Engineer: The target is a DUF2750 domain-containing protein from Pseudomonadota.

Target sequence: MAVHREKIESVLRLDARARFDYFIRRIADSEVVWGLFDTGWATASADGRIAIPVWPEQDFAAICVDAQWACFHPEAIPLDAFLTRWLPGMAKDRRLCAVFPVPAGRGHLVSPPDLLASIRSESSQYE

Starting minibinder sequence: GEEDEDEVIVVIYALVYDEDGESESLDIELRVPRSLAELPEEEREAAIREKLEAASDASEEIIDRLVPRTLKVVLRALKNGRSANMYFHLLN

Predicted complex (target, then binder):
């Protein structure tokens, strides 16, 4: 629909910080995080470290498929698994999260502990 | 682009959890000859296992879990003619 497409386009034009805030609100509500998967999960380089890209919704992940991720597809990660397994494990390895990359811009780089804290802070607002 | 040599490069970043909640993380670079795709299936797995064992100190249990996934990534990379990077997040 034209209204849905306009929503997607407006979100894509947000800067990285606003997209990060959108991601936090969206996943707290939907209880799902999206990555790109093809036997394993997509990675991105960030200043000599490895970042794992994540998206708030399937369509946003799908838009980012390109030559380096051409065989990847969006795959859902339940929020509880993300919070209790992914983020703690990635923190041990000092991996980063690249939150909500778009074709026009990089995702917001954040440490797993900081991302966990942001998500828990957002969830507490609904109490 | 295509590889410059008779090999593809596959980089695996893995985090593997066991039943006790302990994890092991691995950063593994494999150089895989294009001829690997021509081997019988059982020889392919053995070749991947050897490469994983040579590239890491991981336990036999962890290697067992990595072999089938790594083989799929390698065969995909060979078919595409491109090196690949993957993150394996393996829960028990």
């Amino acid at each position: 629909m034209a209204v849905h497409r306009e929503k997607i386009e407006s979100v894509l034009r947000l800067d990285a910080r606003a997209r990060f805030d959108y991601f936090i609100r969206r996943i707290a509500d939907s209880e799902v995080v999206w990555g790109l998967f093809d036997t394993g999960w997509a990675t991105a380089s960030a200043d000599g470290r490895i970042a794992i890209p994540v998206w708030p919704e399937q369509d946003f992940a799908a838009i980012c498929v390109d030559a380096q991720w051409a065989c990847f597809h969006p795959e859902a990660i339940p929020l509880d698994a993300f919070l209790t397994r992914w983020l703690p494990g990635m923190a041990k390895d000092r991996r980063l999260c690249a939150v909500f990359p778009v074709p026009a811009g990089r995702g917001h780089l954040v440490s797993p502990p900081d991302l966990l804290a942001s998500i828990r802070s957002e969830s507490s607002q609904y109490e | 682009g295509e590889e410059d040599e008779d090999e593809v490069i596959v980089v695996i970043y893995a985090l593997v959890y066991d039943e006790d909640g302990e994890s092991e993380s691995l950063d593994i670079e494999l150089r895989v000859p294009r001829s690997l795709a021509e081997l019988p299936e059982e020889e392919r797995e053995a070749a991947i296992r050897e490469k994983l064992e040579a590239a890491s100190d991981a336990s036999e249990e962890i290697i067992d879990r990595l072999v089938p996934r790594t083989l799929k990534v390698v065969l995909r990379a060979l078919k595409n003619g491109r090196s690949a990077n993957m993150y394996f997040h393996l829960l028990n």

Analyst: All structures and outcomes here are computed rather than measured, with each substitution's effect inferred from how a prediction model scores the interface.

Engineer: What does Tyr13→Asn + Arg69→Lys do to the binder?

Analyst: The predicted effect is negative. Tyr13, on the binder's first strand, rests against target Ile50 and Arg95, while Arg69, on its third helix, only grazes target Thr39. The candidate has no reliable placement. Losing the aromatic surface may matter, but the two substitutions can't be separated.

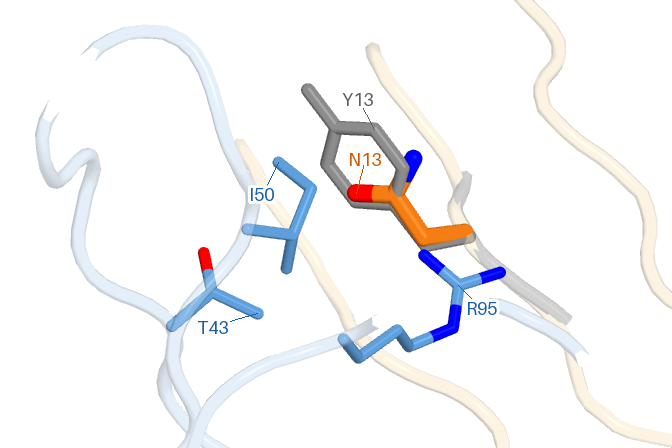
Tyr13→Asn near target Thr43, Ile50 and Arg95, with the old side chain gray, the new one orange and target residues blue. Dashes in these pictures mark polar contacts in a single prediction; the description keeps to bonds found in a majority of the models.

Engineer: How about Ser25→Met + Asp27→His, on the second strand?

Analyst: That is far inferior by the score. Ser25 hydrogen-bonds to target Asp93, and Asp27 forms a salt bridge with target Arg95. The model can't settle on a complex, plausibly because the hydroxyl and the complementary charge are both gone.

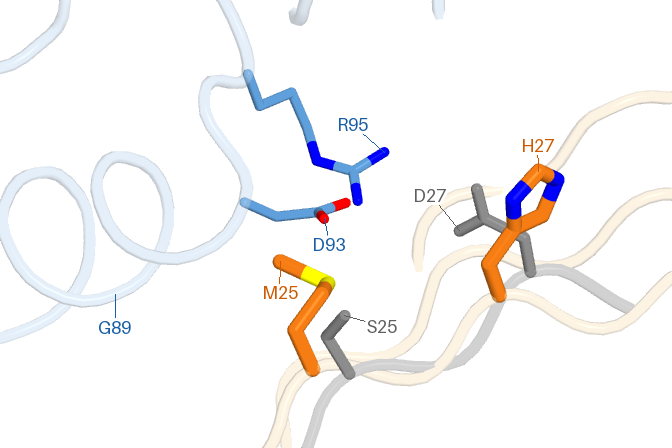
Ser25→Met + Asp27→His near target Gly89, Asp93 and Arg95.

Engineer: And Ser25→Arg + His89→Phe?

Analyst: It is expected to reduce affinity sharply. His89, on the binder's third strand, lies against target Arg85 and Trp86. Arginine could in principle pair with target Asp93, but no trustworthy arrangement emerges. Either larger side chain might fit poorly.

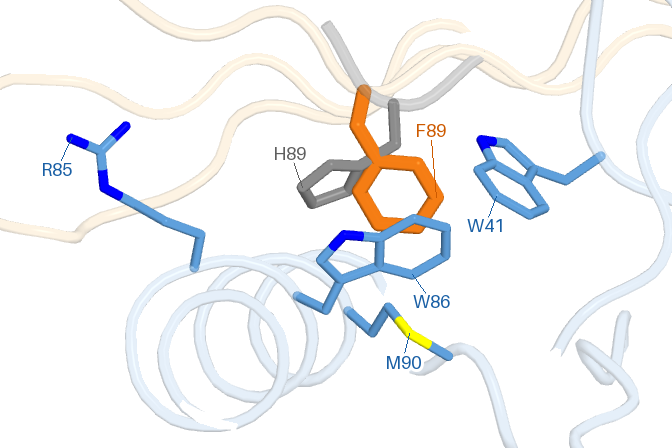
His89→Phe, overlaid on the earlier design's pose, near target Arg85 and Trp86.

Engineer: What happens with Leu15→Phe + Tyr87→Ala?

Analyst: The predicted effect is strongly negative, and the binder's position becomes uncertain. Leu15, on the first strand, touches target Gly89. Tyr87, on the third, shares a backbone hydrogen bond with target Trp41 and nestles against Trp41, Ile52 and Trp86. Alanine would leave that hydrophobic patch largely uncovered, though the phenylalanine may also contribute.

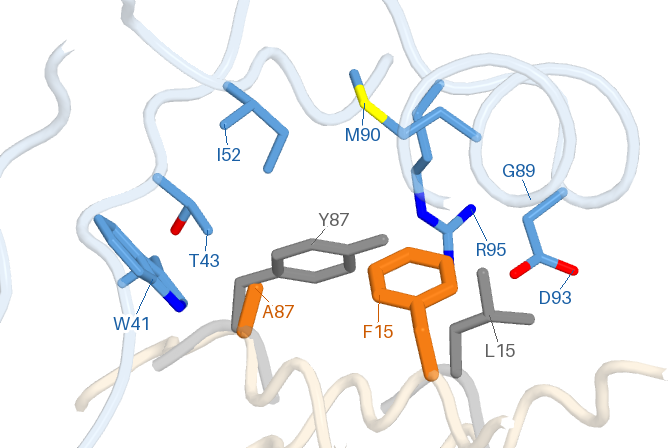
Leu15→Phe + Tyr87→Ala near target Trp41, Ile52 and Gly89.

Engineer: What about Leu15→Gln alone?

Analyst: This candidate is superior by the score and becomes the current lead. Glutamine touches target Gly89 as leucine did, while target Arg95 trades its contact with binder Tyr13 for one with Tyr87. A polar amide may suit the charged surroundings, although no new hydrogen bond from it explains the gain.

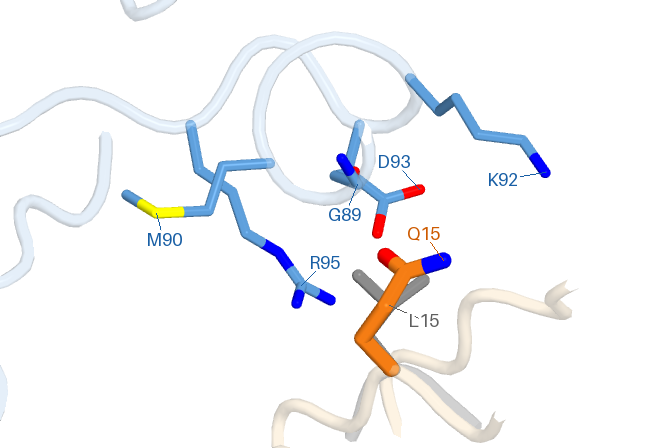
Leu15→Gln near target Gly89, Lys92, Asp93 and Arg95.

Engineer: On that background, Tyr13→Glu + Arg69→Ala?

Analyst: Predicted affinity falls steeply, and no dependable pose remains. Tyr13 was still touching target Ile50, a poor partner for a carboxylate, and Arg69 was brushing target Thr39. Again, either substitution could be responsible.

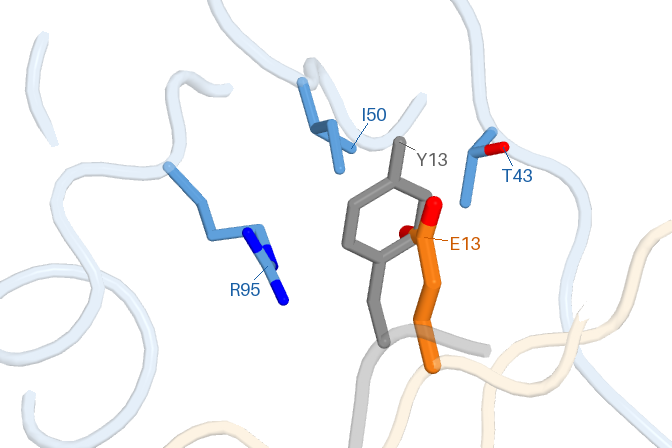
Tyr13→Glu near target Thr43, Ile50 and Arg95.

Engineer: How does Ser25→Trp + His89→Phe fare?

Analyst: By the score it is much inferior, with the docking unresolved. In the current lead, Ser25 sits against target Asp93, where tryptophan may be too bulky. His89 hydrogen-bonds to target Trp86, which phenylalanine's side chain cannot do.

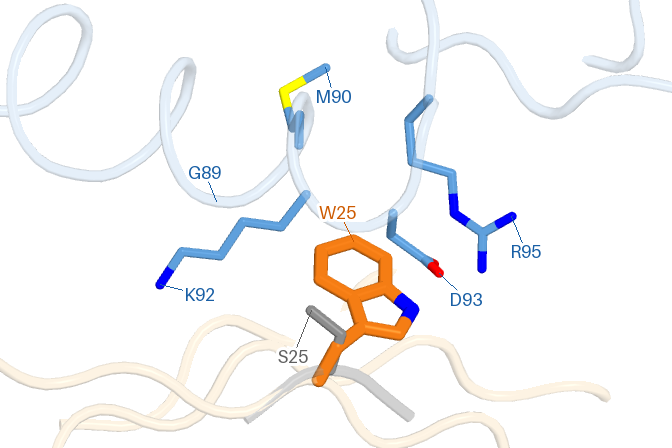
Ser25→Trp near target Gly89, Lys92 and Asp93.

Engineer: Suppose we take Gln15→Leu + Asn85→Thr?

Analyst: The predicted effect is negative. Leucine keeps the contact with target Gly89, and threonine, on the third strand, meets target Thr43 more fully than asparagine did. However, binder Leu26 loses a backbone hydrogen bond to target Arg95, and His89 leaves target Arg85. The result fits the earlier preference for Gln15 without isolating threonine's effect.

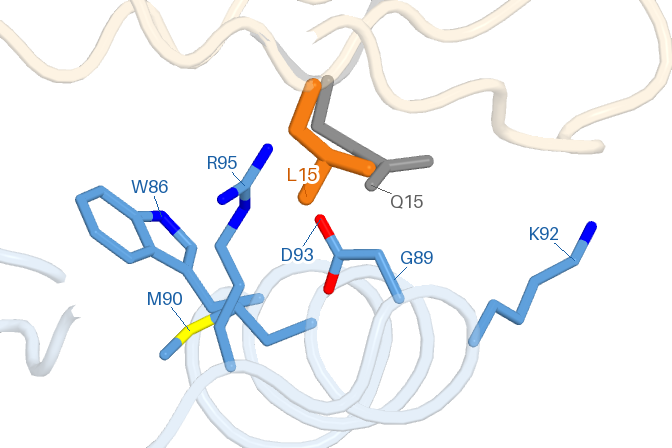
Gln15→Leu near target Gly89, Met90 and Asp93.

Engineer: What about Phe88→Leu + Leu91→Met?

Analyst: Expect a large reduction in affinity. Phe88, on the third strand, covers target Thr39 and Gly40, and Leu91, in the following loop, leans on target Arg85. The candidate can't be placed with confidence. A flat ring may cover glycine's exposed backbone better than leucine does, but methionine's share is unknown.

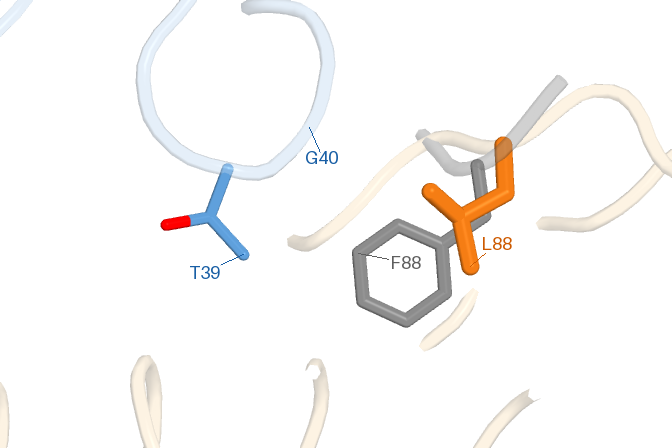
Phe88→Leu, overlaid on the earlier design's pose, near target Thr39 and Gly40.

Engineer: And Tyr87→Leu by itself?

Analyst: Its predicted effect is heavily negative. Leucine retains the backbone bond to target Trp41 and the packing against Trp41 and Ile52, but no longer reaches Trp86 or Arg95. Binder Ser23 also loses its hydrogen bond to target Lys92. Hydrophobicity alone seems insufficient, and tyrosine's reach probably matters.

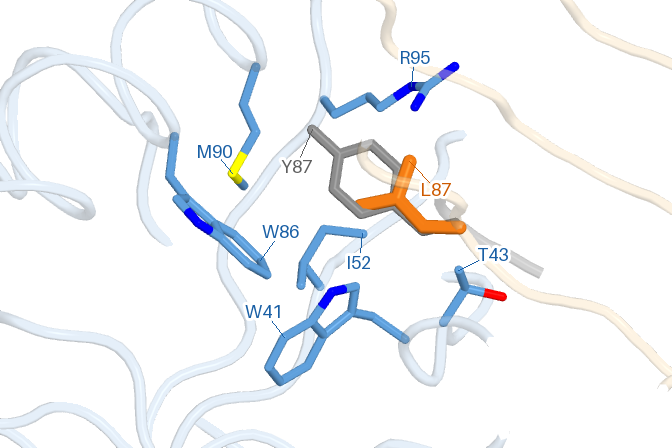
Tyr87→Leu near target Trp41, Ile52, Trp86 and Arg95.

Engineer: Does Ile48→Val change anything?

Analyst: The predicted effect is essentially neutral, so the current lead stays. Neither residue at this position on the binder's second helix makes a lasting contact with the target.

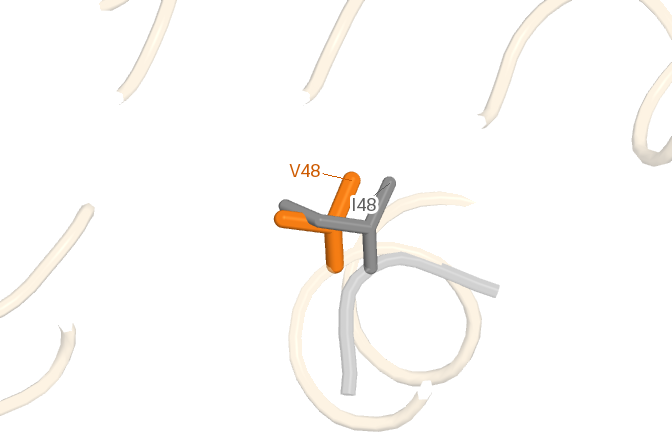
Ile48→Val, with no target residue close enough to be drawn.

Engineer: How about Met86→Tyr + Phe88→Glu?

Analyst: That ranks as far inferior. Met86, on the third strand, touches target Gly40, Trp41 and Phe72, and tyrosine exchanges the Trp41 contact for Asp38. Glutamate only skims target Thr39 and Gly40, which Phe88 covered, and binder Lys72 also leaves Thr39. Replacing a ring with a negative charge on this acidic loop may be costly, as may tyrosine's bulk.

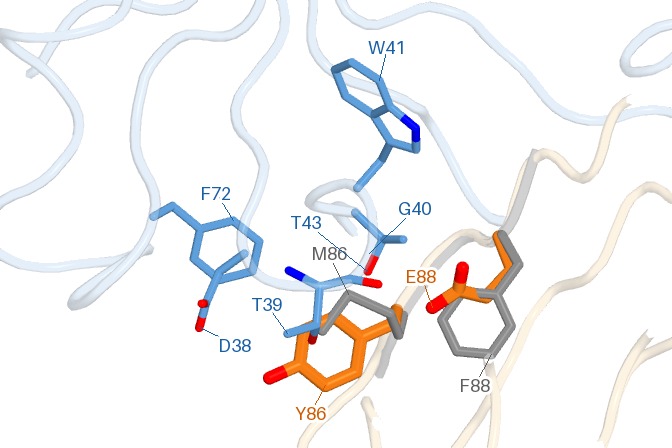
Met86→Tyr + Phe88→Glu near target Asp38, Thr39, Gly40, Trp41 and Phe72.

Engineer: What does Met86→Val + His89→Met give?

Analyst: It is expected to enhance affinity greatly, and both substitutions join Gln15 in the current lead. Valine keeps only the contact with target Gly40. Met89 stays against target Trp86, without histidine's hydrogen bond or its contact with Arg85. With these contacts lost, the gain has no obvious explanation. Valine's preference for strands or methionine's flexible hydrophobic chain might help, but neither is tested alone.

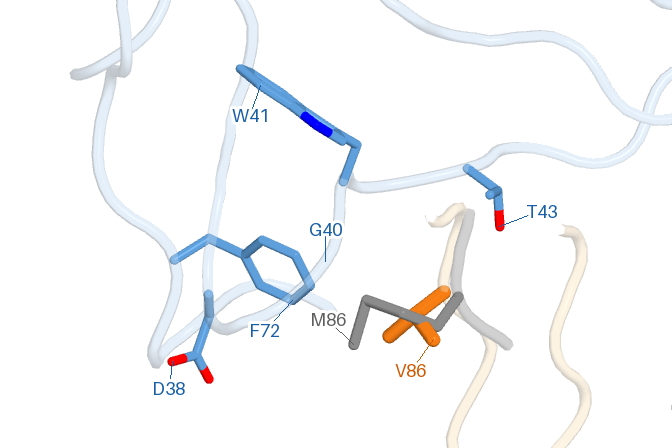
Met86→Val near target Gly40, Trp41 and Phe72.

Engineer: From there, Val73→Pro + Tyr87→Leu?

Analyst: The candidate is markedly inferior by the score. Proline touches target Thr39 as valine did, but may strain the binder's third helix. Leu87 again misses target Trp86 and Arg95, and a new hydrogen bond from binder Gln15 to Arg95 doesn't appear to compensate.

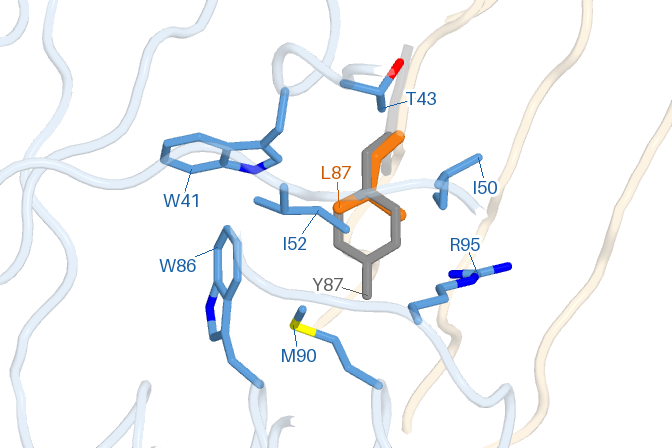
Tyr87→Leu near target Trp41, Ile52, Trp86 and Arg95.

Engineer: What about Asn85→Gln?

Analyst: Predicted affinity is about unchanged, and the current lead keeps asparagine. The longer amide turns a glancing contact with target Thr43 into a hydrogen bond. That may earn little because both groups could otherwise bond with water.

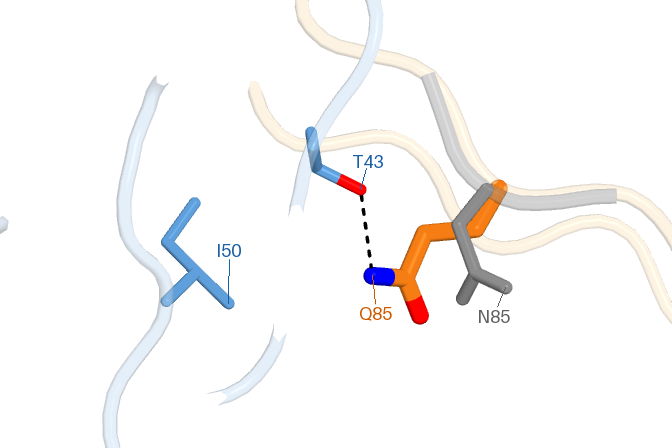
Asn85→Gln near target Thr43 and Ile50.

Engineer: And Arg44→Gln + Tyr87→Leu?

Analyst: The predicted effect is negative. Position 44, on the binder's second helix, has no persistent target contact with either residue. Leucine once more gives up target Trp86 and Arg95, making it the likelier cause, even though binder Gln15 and Leu26 gain hydrogen bonds to Arg95.

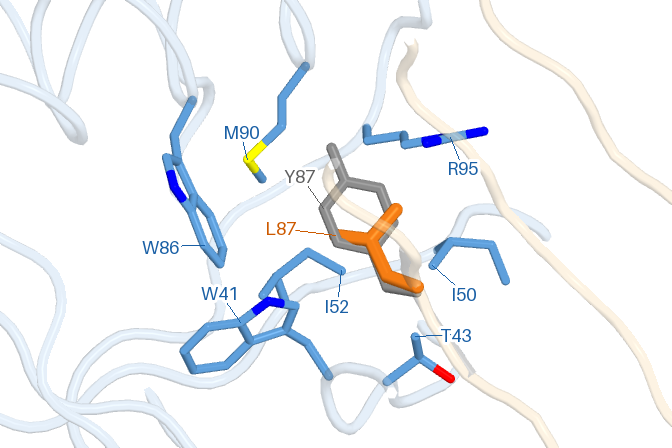
Tyr87→Leu near target Trp41, Ile50, Ile52, Trp86 and Arg95.

Engineer: How does Ser23→Gln do?

Analyst: It is expected to reduce affinity. Ser23, on the second strand, hydrogen-bonds to target Lys92 through both backbone and side chain. Glutamine instead touches target Gly89 and bonds to Asp93, while binder Gln15 gains bonds to the target's backbone. The short serine's hold on Lys92 appears to be worth more.

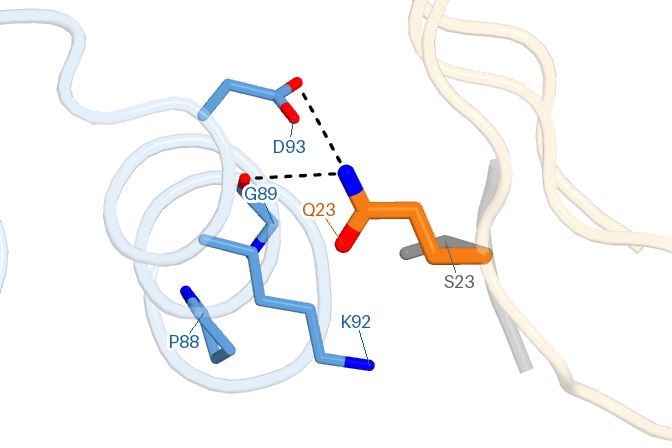
Ser23→Gln near target Gly89, Lys92 and Asp93.

Engineer: What about Leu91→Glu?

Analyst: By the score it is inferior. Glutamate lies against target Arg85 as leucine did, but forms no salt bridge despite the opposite charges. Leucine may be the better partner for the hydrocarbon stretch of that arginine.

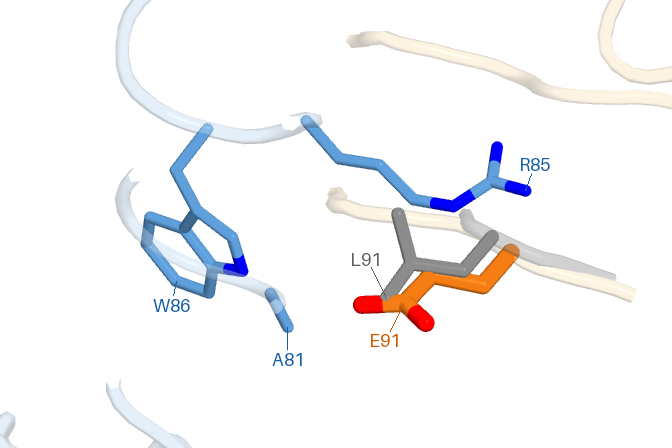
Leu91→Glu near target Ala81, Arg85 and Trp86.

Engineer: And Leu91→Gln?

Analyst: The predicted effect is negative here too. Glutamine keeps the packing against target Arg85 and adds a hydrogen bond to it. Since both polar replacements fall short, nonpolar contact seems more valuable at this position.

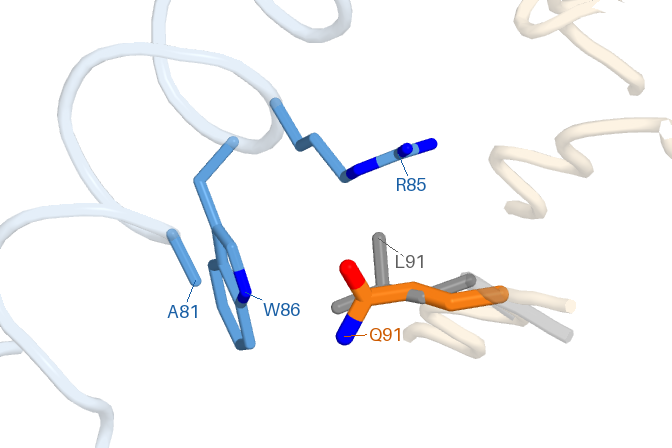
Leu91→Gln near target Ala81, Arg85 and Trp86.

Engineer: Which design comes out best overall?

Analyst: The one carrying Leu15→Gln + Met86→Val + His89→Met. It is far superior to the start by the score, and its interface is predicted with confidence.

Final sequence: GEEDEDEVIVVIYAQVYDEDGESESLDIELRVPRSLAELPEEEREAAIREKLEAASDASEEIIDRLVPRTLKVVLRALKNGRSANVYFMLLN

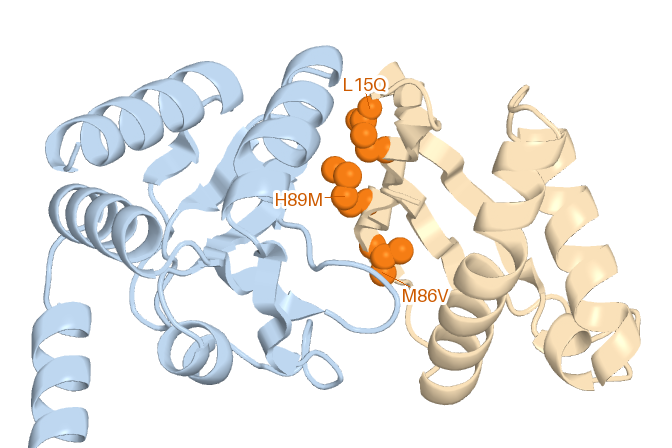
The whole final complex, with the target pale blue, the binder pale orange and side chains that differ from the start as orange spheres.

Engineer: So what does this target want from a binder?

Analyst: The predictions favor a strand that hydrogen-bonds to the backbone of target Trp41, with a large aromatic, binder Tyr87, spanning target Trp41, Ile52, Trp86 and Arg95. Around it they favor nonpolar side chains: Val86 and Phe88 on target Gly40, Met89 on target Trp86, and Leu91 on target Arg85. Val86 and Met89 are supported only as a pair.

Along the target's helix, the preference is for polar Gln15 beside Gly89 and small Ser23 bonding to Lys92. The final model also has binder Tyr17 bonding to that helix's backbone, Ser25 bonding to target Asp93, and Tyr13 against target Ile50. Salt bridges join binder Asp27 to target Arg95 and binder Arg76 to target Asp38. Tyr17 and Arg76 are never varied, and Tyr13, Ser25, Asp27 and Phe88 change only in pairs, so their individual importance is less certain.

The predictions argue against shrinking Tyr87, lengthening Ser23 to glutamine or making Leu91 polar, and more tentatively against bulk at binder position 25. An added hydrogen bond is not enough to raise predicted affinity, especially when it comes at the cost of a side chain that already fits.